# Side-chain substitutions in a minibinder against a Neurospora NADH-ubiquinone oxidoreductase subunit

The starting design is a 64-residue minibinder that lays its third helix and C-terminal loop against the 10.5 kDa subunit of NADH-ubiquinone oxidoreductase from Neurospora crassa. All structures and binding outcomes described here are computed predictions, not measurements.

Target sequence: MSGRFAFNKGLKEVRFLFCQTGEHSAATRSFLLRNYPAMKKDNPATPILIRDASGTLPKVYARFEFGKEKSQSLEGLSDQQIEETVSSLVKNNS

Starting design: PNYDFKKLLEEAKKMNVKEAKRLLREIKRNVHKLSEKDQQKIFPVQMQLLRIIQKKEPGDYYLN

Along binder helix 3, Gln39, Gln40, Phe43 and Pro44 meet a helical stretch of the target between Leu32 and Pro37. Further on, binder Met47, Leu50, Arg51 and Gln54 cover target Phe18, Gln20, Ile50 and Asp52. The binder's terminal loop follows a target strand: Asp60 forms a salt bridge with target Arg51, Tyr61 pairs backbone to backbone with target Ile50, and Tyr62 rests on target Leu49. Binder Leu63 and Asn64 finish beside target Tyr36.

Each step is compared with the parent, the best design up to that point.

## 1. G59Q

The G59Q variant ranks lower than the parent. Gly59, in the binder's terminal loop, only grazes target Ile50 and Arg51, and with glutamine there the complex cannot be modelled reliably. Glycine needs little room and allows unusual backbone angles, so it may help the loop settle against the strand. Gly59 stays.

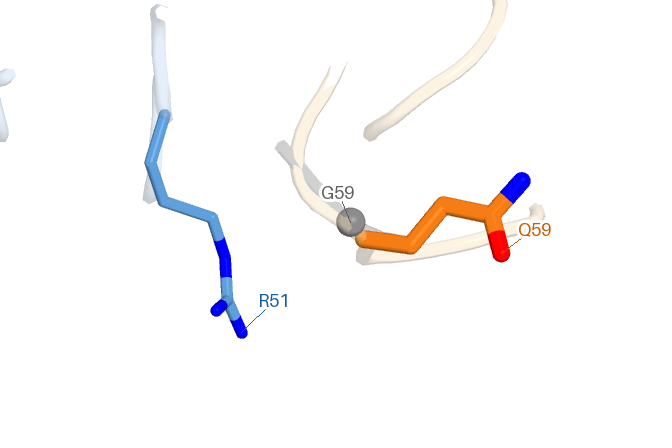
G59Q near target Arg51, with the old side chain in gray, the new one in orange and the target residue in blue. The close-ups each come from a single predicted structure, whose polar contacts are dashed; the description keeps to bonds found in a majority of the models.

## 2. Q48N

Q48N leaves the ranking about unchanged. Neither glutamine nor the shorter asparagine keeps a contact with the target from this helix 3 position. Contacts shift elsewhere: binder Arg51 gains a salt bridge with target Asp52, for example, while binder Asn64 leaves target Tyr36. The substitution is not carried forward.

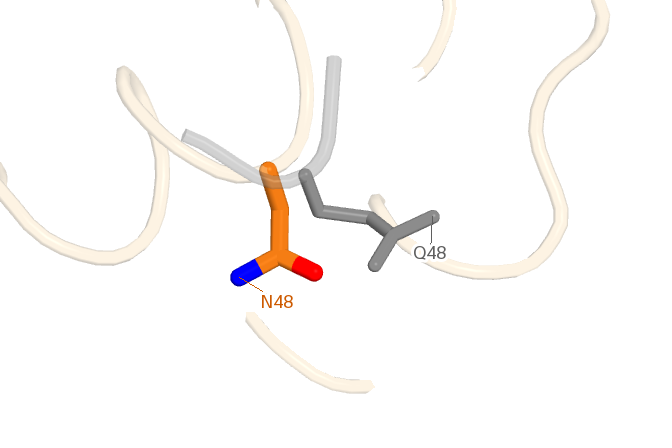
Q48N, with no target residue near enough to be shown.

## 3. K56Y + Y62P

K56Y + Y62P gives a better predicted binder. Position 56, in helix 3, has no lasting target contact as either lysine or tyrosine. In the loop, Pro62 rests on target Leu49 just as Tyr62 did, so the contacts alone do not explain the gain. Proline restricts the backbone and may hold the loop in a shape that suits the target strand, although this step cannot separate the two substitutions. Both enter the new parent.

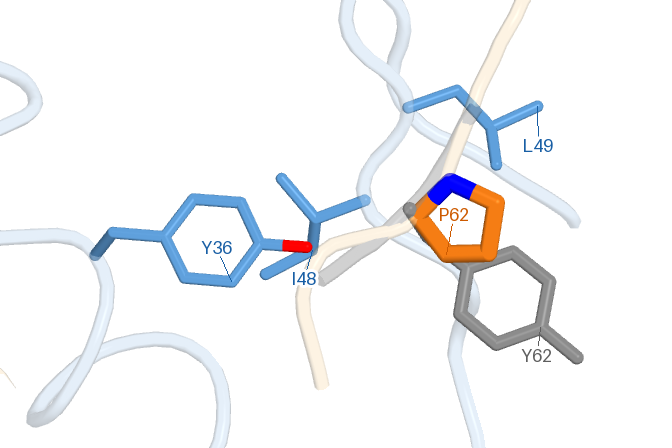
Y62P with target Tyr36, Ile48 and Leu49.

## 4. Q46R + D60W

With Q46R + D60W, the design is far less likely to bind, by the model. In the parent, Gln46 of helix 3 has no regular partner, whereas Asp60 lies against target Arg15 and Leu49 and pairs with target Arg51. The variant has no dependable placement on the target. Loss of the salt bridge is a plausible cause, but the added arginine could also contribute. The parent is retained.

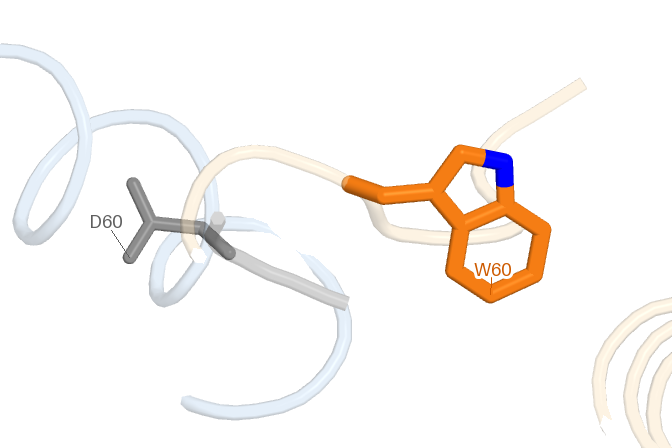
D60W, with the old binder overlaid on the new pose and no target residue close enough to draw.

## 5. D60W

D60W alone ranks far lower than the parent. Again no trustworthy binding arrangement emerges, so tryptophan is enough to cause a large drop without Arg46. Aspartate offers a small, negative side chain to a patch bearing target Arg15 and Arg51. A bulky, neutral indole cannot replace that charge pairing and may also be hard to accommodate. Asp60 is kept.

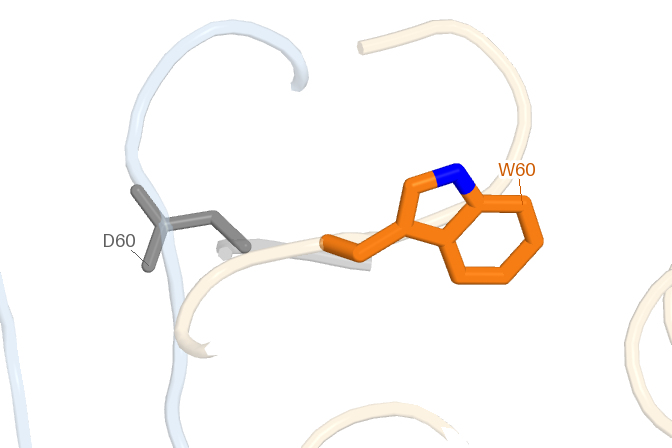
D60W as a single substitution, with the old binder laid over the new pose and no target residue within drawing range.

## 6. F43V + N64M

F43V + N64M is about level with the parent by the score. Binder Phe43 contacts target Leu32 and Leu33, while the smaller valine contacts target Leu33 and Pro37. At the binder's terminus, methionine keeps asparagine's contacts with target Tyr36 and Lys40 and adds Pro37.

Meanwhile, binder Met47 gains target Leu32 but loses Gln20 and Ile50. Both new side chains are nonpolar, as is much of this surface, and the packing seems to be redistributed without net benefit. Neither is adopted.

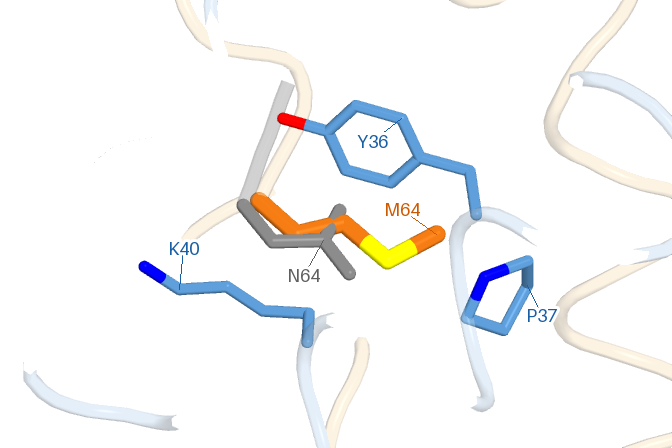
N64M with target Tyr36, Pro37 and Lys40.

## 7. D60W + P62Y

D60W + P62Y yields a poorer predicted binder. Trp60 finds no stable partner, so the salt bridge and packing of Asp60 are gone, while Tyr62 still lies on target Leu49. Binder Leu63 and Met47 also lose their backbone hydrogen bonds to target Tyr36 and Gln20, respectively.

New contacts, including a salt bridge from binder Glu36 to target Arg4, do not make up the difference. The drop is milder than with D60W alone, perhaps because a loop without proline adjusts more easily to tryptophan. The parent stands.

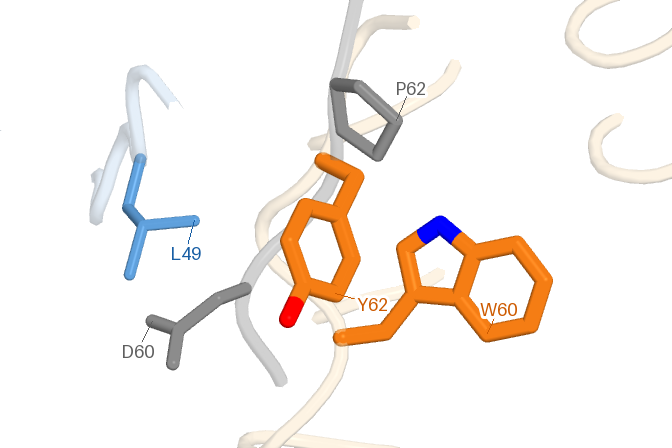
D60W + P62Y with target Leu49, the old binder superimposed on the new pose.

## 8. P62Y

On its own, P62Y is inferior by the score. Tyrosine keeps the contact with target Leu49 and extends to target Pro47, while binder Met47 stops packing against target Gln20. The larger ring thus reaches more of the target without helping the prediction. Because Tyr56 remains in place, this reversal isolates a benefit of Pro62, plausibly its restraint of the loop backbone. Proline is retained.

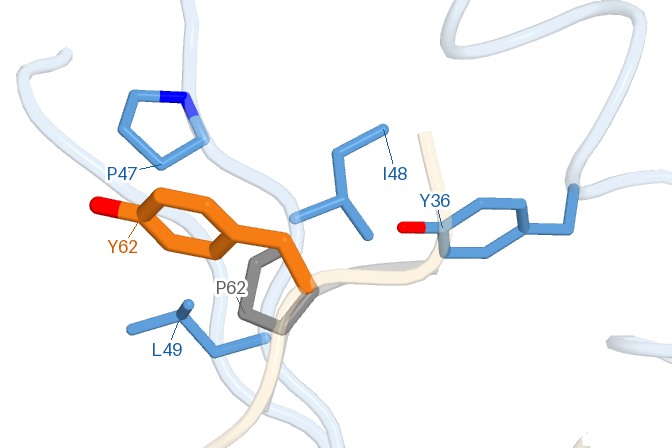
P62Y with target Tyr36, Pro47, Ile48 and Leu49.

## 9. Q46R + P62Y

Q46R + P62Y ranks about the same as the parent. Unlike glutamine, the longer Arg46 reaches the target and forms a hydrogen bond to its Tyr36. Binder Tyr62 touches target Pro47 as well as Leu49 and hydrogen bonds to target Lys40. Against this, binder Met47 loses packing with target Phe18 and Gln20, and binder Gln54 loses its bond to the backbone of target Ile50.

Comparison with step 8 suggests that Arg46 offsets the cost of removing proline. The pair offers no net advantage and is not kept.

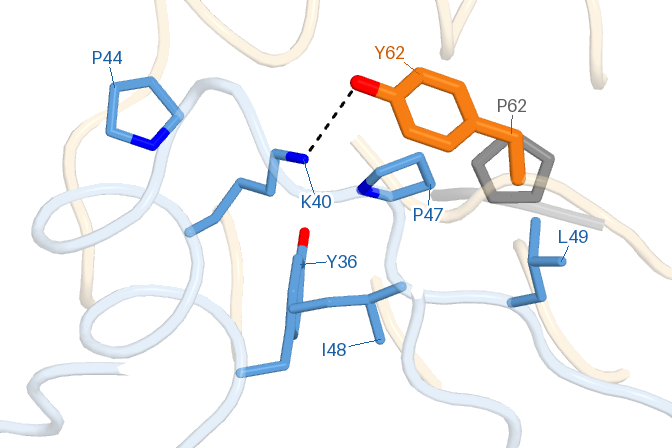
P62Y among target Tyr36, Lys40, Pro44, Pro47, Ile48 and Leu49.

## 10. R22A + N30E

The R22A + N30E variant is about as likely to bind as the parent, by the model. Both positions lie in binder helix 2 and have no persistent target contact before or after. Binder Glu36 picks up a contact with target Pro37, but making helix 2 more negative has little evident effect. The parent is unchanged.

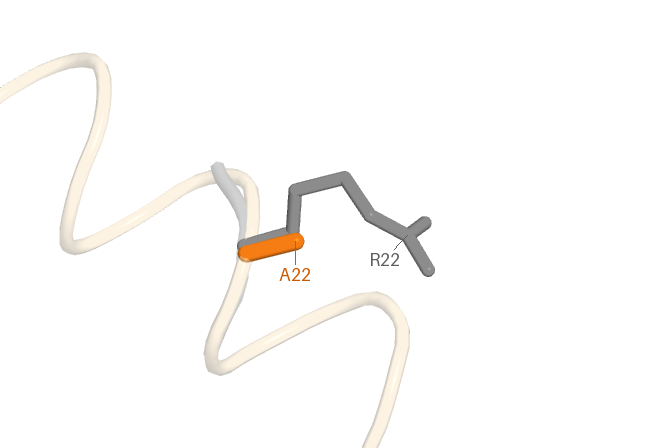
R22A, with no target residue close enough to appear.

## 11. Q54T

Q54T ranks slightly higher than the parent. Near the end of helix 3, Gln54 hydrogen bonds to the backbone of target Ile50 and Asp52 and lies against target Arg51 and Asp52. Threonine keeps only the bond to the Asp52 backbone, so added contact does not explain the small gain. A short hydroxyl-bearing side chain may make that bond while giving up less freedom of motion. Thr54 joins the parent.

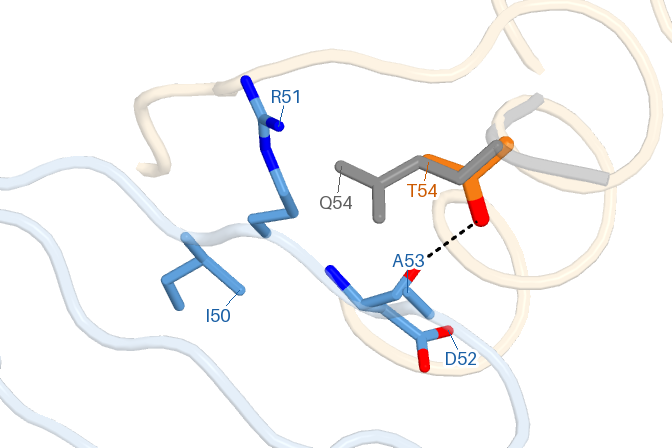
Q54T with target Ile50, Arg51, Asp52 and Ala53.

## 12. Q40V + L63Y

Q40V + L63Y makes a far poorer predicted binder. In the parent, Gln40 hydrogen bonds to the backbone of target Arg34, and Leu63 sits against target Tyr36 and Ile50 while its backbone bonds to that tyrosine. The variant's position on the target is too uncertain to assign contacts. Valine cannot make a side-chain hydrogen bond, and tyrosine may crowd the space that leucine fills, so either or both could be responsible. Both are discarded.

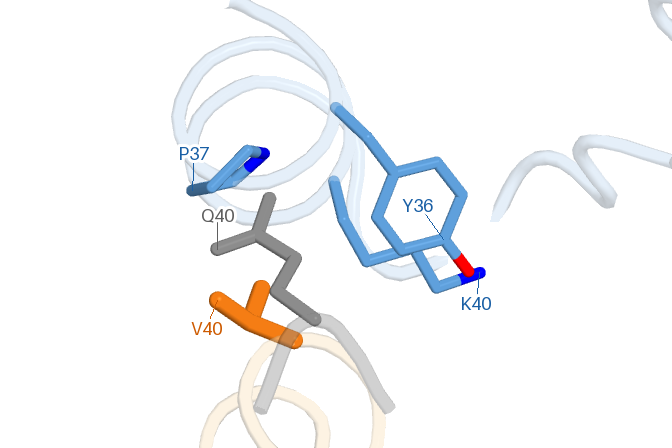
Q40V with target Tyr36, Pro37 and Lys40, the old binder overlaid on the new pose.

## 13. M47S + D60W

M47S + D60W is far inferior by the score. The parent's Met47 reaches from helix 3 to target Phe18 and Gln20, a span that small, polar serine is unlikely to fill, and Trp60 again removes the charge partner of target Arg51. No convincing complex is predicted. Since D60W alone caused a large drop in an earlier parent, the separate effect of serine is unknown. Neither substitution is kept.

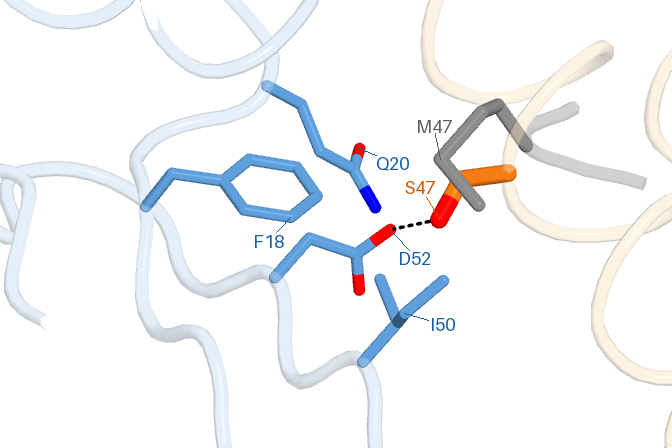
M47S with target Phe18, Gln20, Ile50 and Asp52.

## 14. F43W

F43W leaves the design far less likely to bind, by the model. Binder Phe43 sits against target Leu32 and Leu33, whereas the tryptophan variant has no well-defined binding mode. Valine was tolerated here alongside N64M, which suggests that this nonpolar site accepts a smaller side chain more readily than a larger one. Phe43 remains.

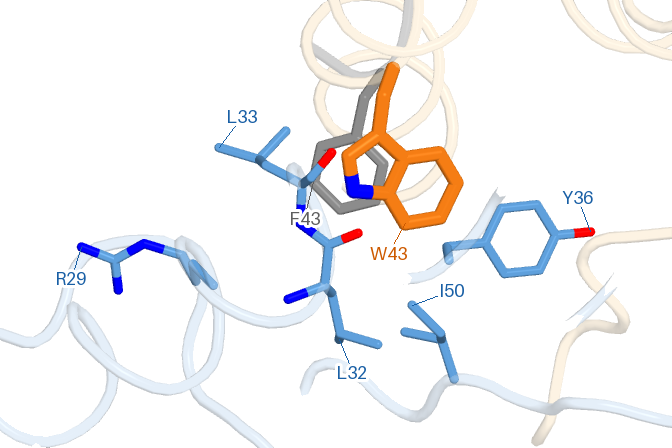
F43W with target Arg29, Leu32, Leu33, Tyr36 and Ile50.

## 15. R51Q + D60I

The R51Q + D60I variant ranks lower than the parent. Binder Arg51 only brushes target Gln20, Thr21 and Asp52, while its glutamine replacement lies against Gln20 and bonds to that residue's backbone. Binder Ile60 touches target Ala53, giving up aspartate's contacts with target Arg15, Leu49 and Arg51.

The whole binder shifts, and its Gln40 loses the hydrogen bond to target Arg34. The result fits a preference for negative charge at position 60, though the two substitutions are not separated. The parent is retained.

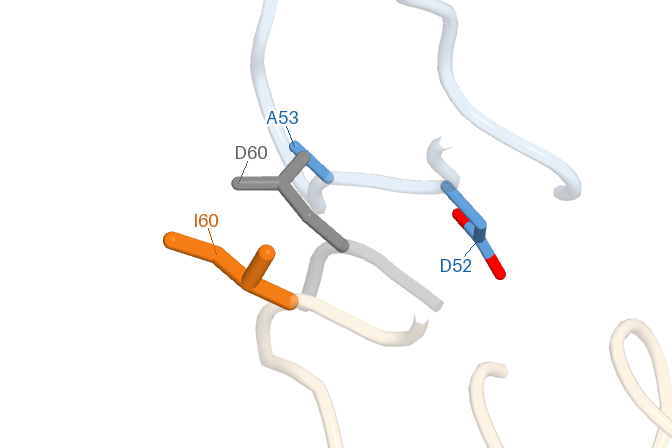
D60I with target Asp52 and Ala53, the old binder laid over the new pose.

## 16. N64Q

N64Q is slightly superior by the score. The binder's last residue contacts target Tyr36 and Lys40 as either amide, so its partners do not account for the difference. The extra methylene of glutamine may let it lie more comfortably along them. Gln64 is carried forward.

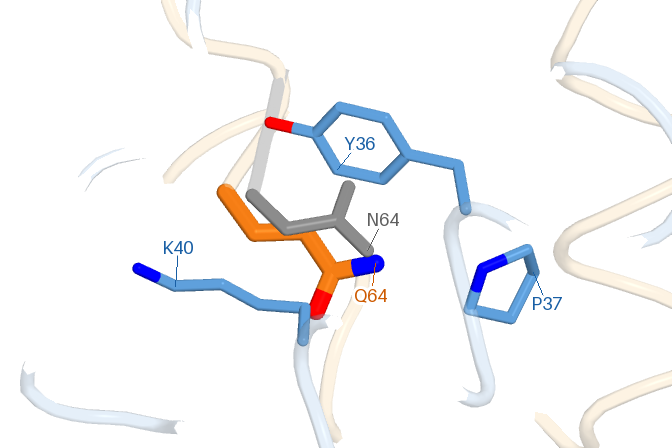
N64Q with target Tyr36, Pro37 and Lys40.

## The final design and what the target favors

The best design carries Q54T + K56Y + Y62P + N64Q. It ranks far higher than the starting design, and its interface is predicted with moderate confidence.

Final design: PNYDFKKLLEEAKKMNVKEAKRLLREIKRNVHKLSEKDQQKIFPVQMQLLRIITKYEPGDYPLQ

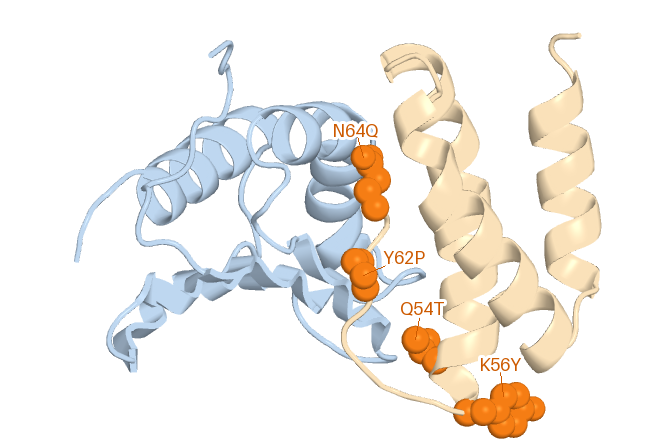
The final complex, with the target in pale blue, the binder in pale orange and side chains that differ from the start as orange spheres.

The predictions favor a helix that presents nonpolar side chains between polar anchors. Binder Phe43 covers target Leu32 and Leu33, Met47 meets target Phe18 and Gln20, and Leu50 lies on target Ile50. On either side, binder Gln40 and Thr54 hydrogen bond to the target backbone, with the short threonine slightly preferred to glutamine at 54.

In the binder's loop, the predictions favor an acidic Asp60 opposite target Arg51, with a flexible Gly59 and a rigid Pro62 flanking the backbone pairing of Tyr61. Binder Leu63 and, by a small margin, glutamine at 64 complete the contact around target Tyr36. The substitutions at binder positions 22, 30 and 48 bring no predicted gain, and any contribution from Tyr56 is unestablished.

The clearest substitutions to avoid, by the model, are tryptophan at 43 or 60, followed by glutamine at 59 and a lone return to tyrosine at 62. Q40V + L63Y and R51Q + D60I are also disfavored, although the evidence applies only to each pair as a whole.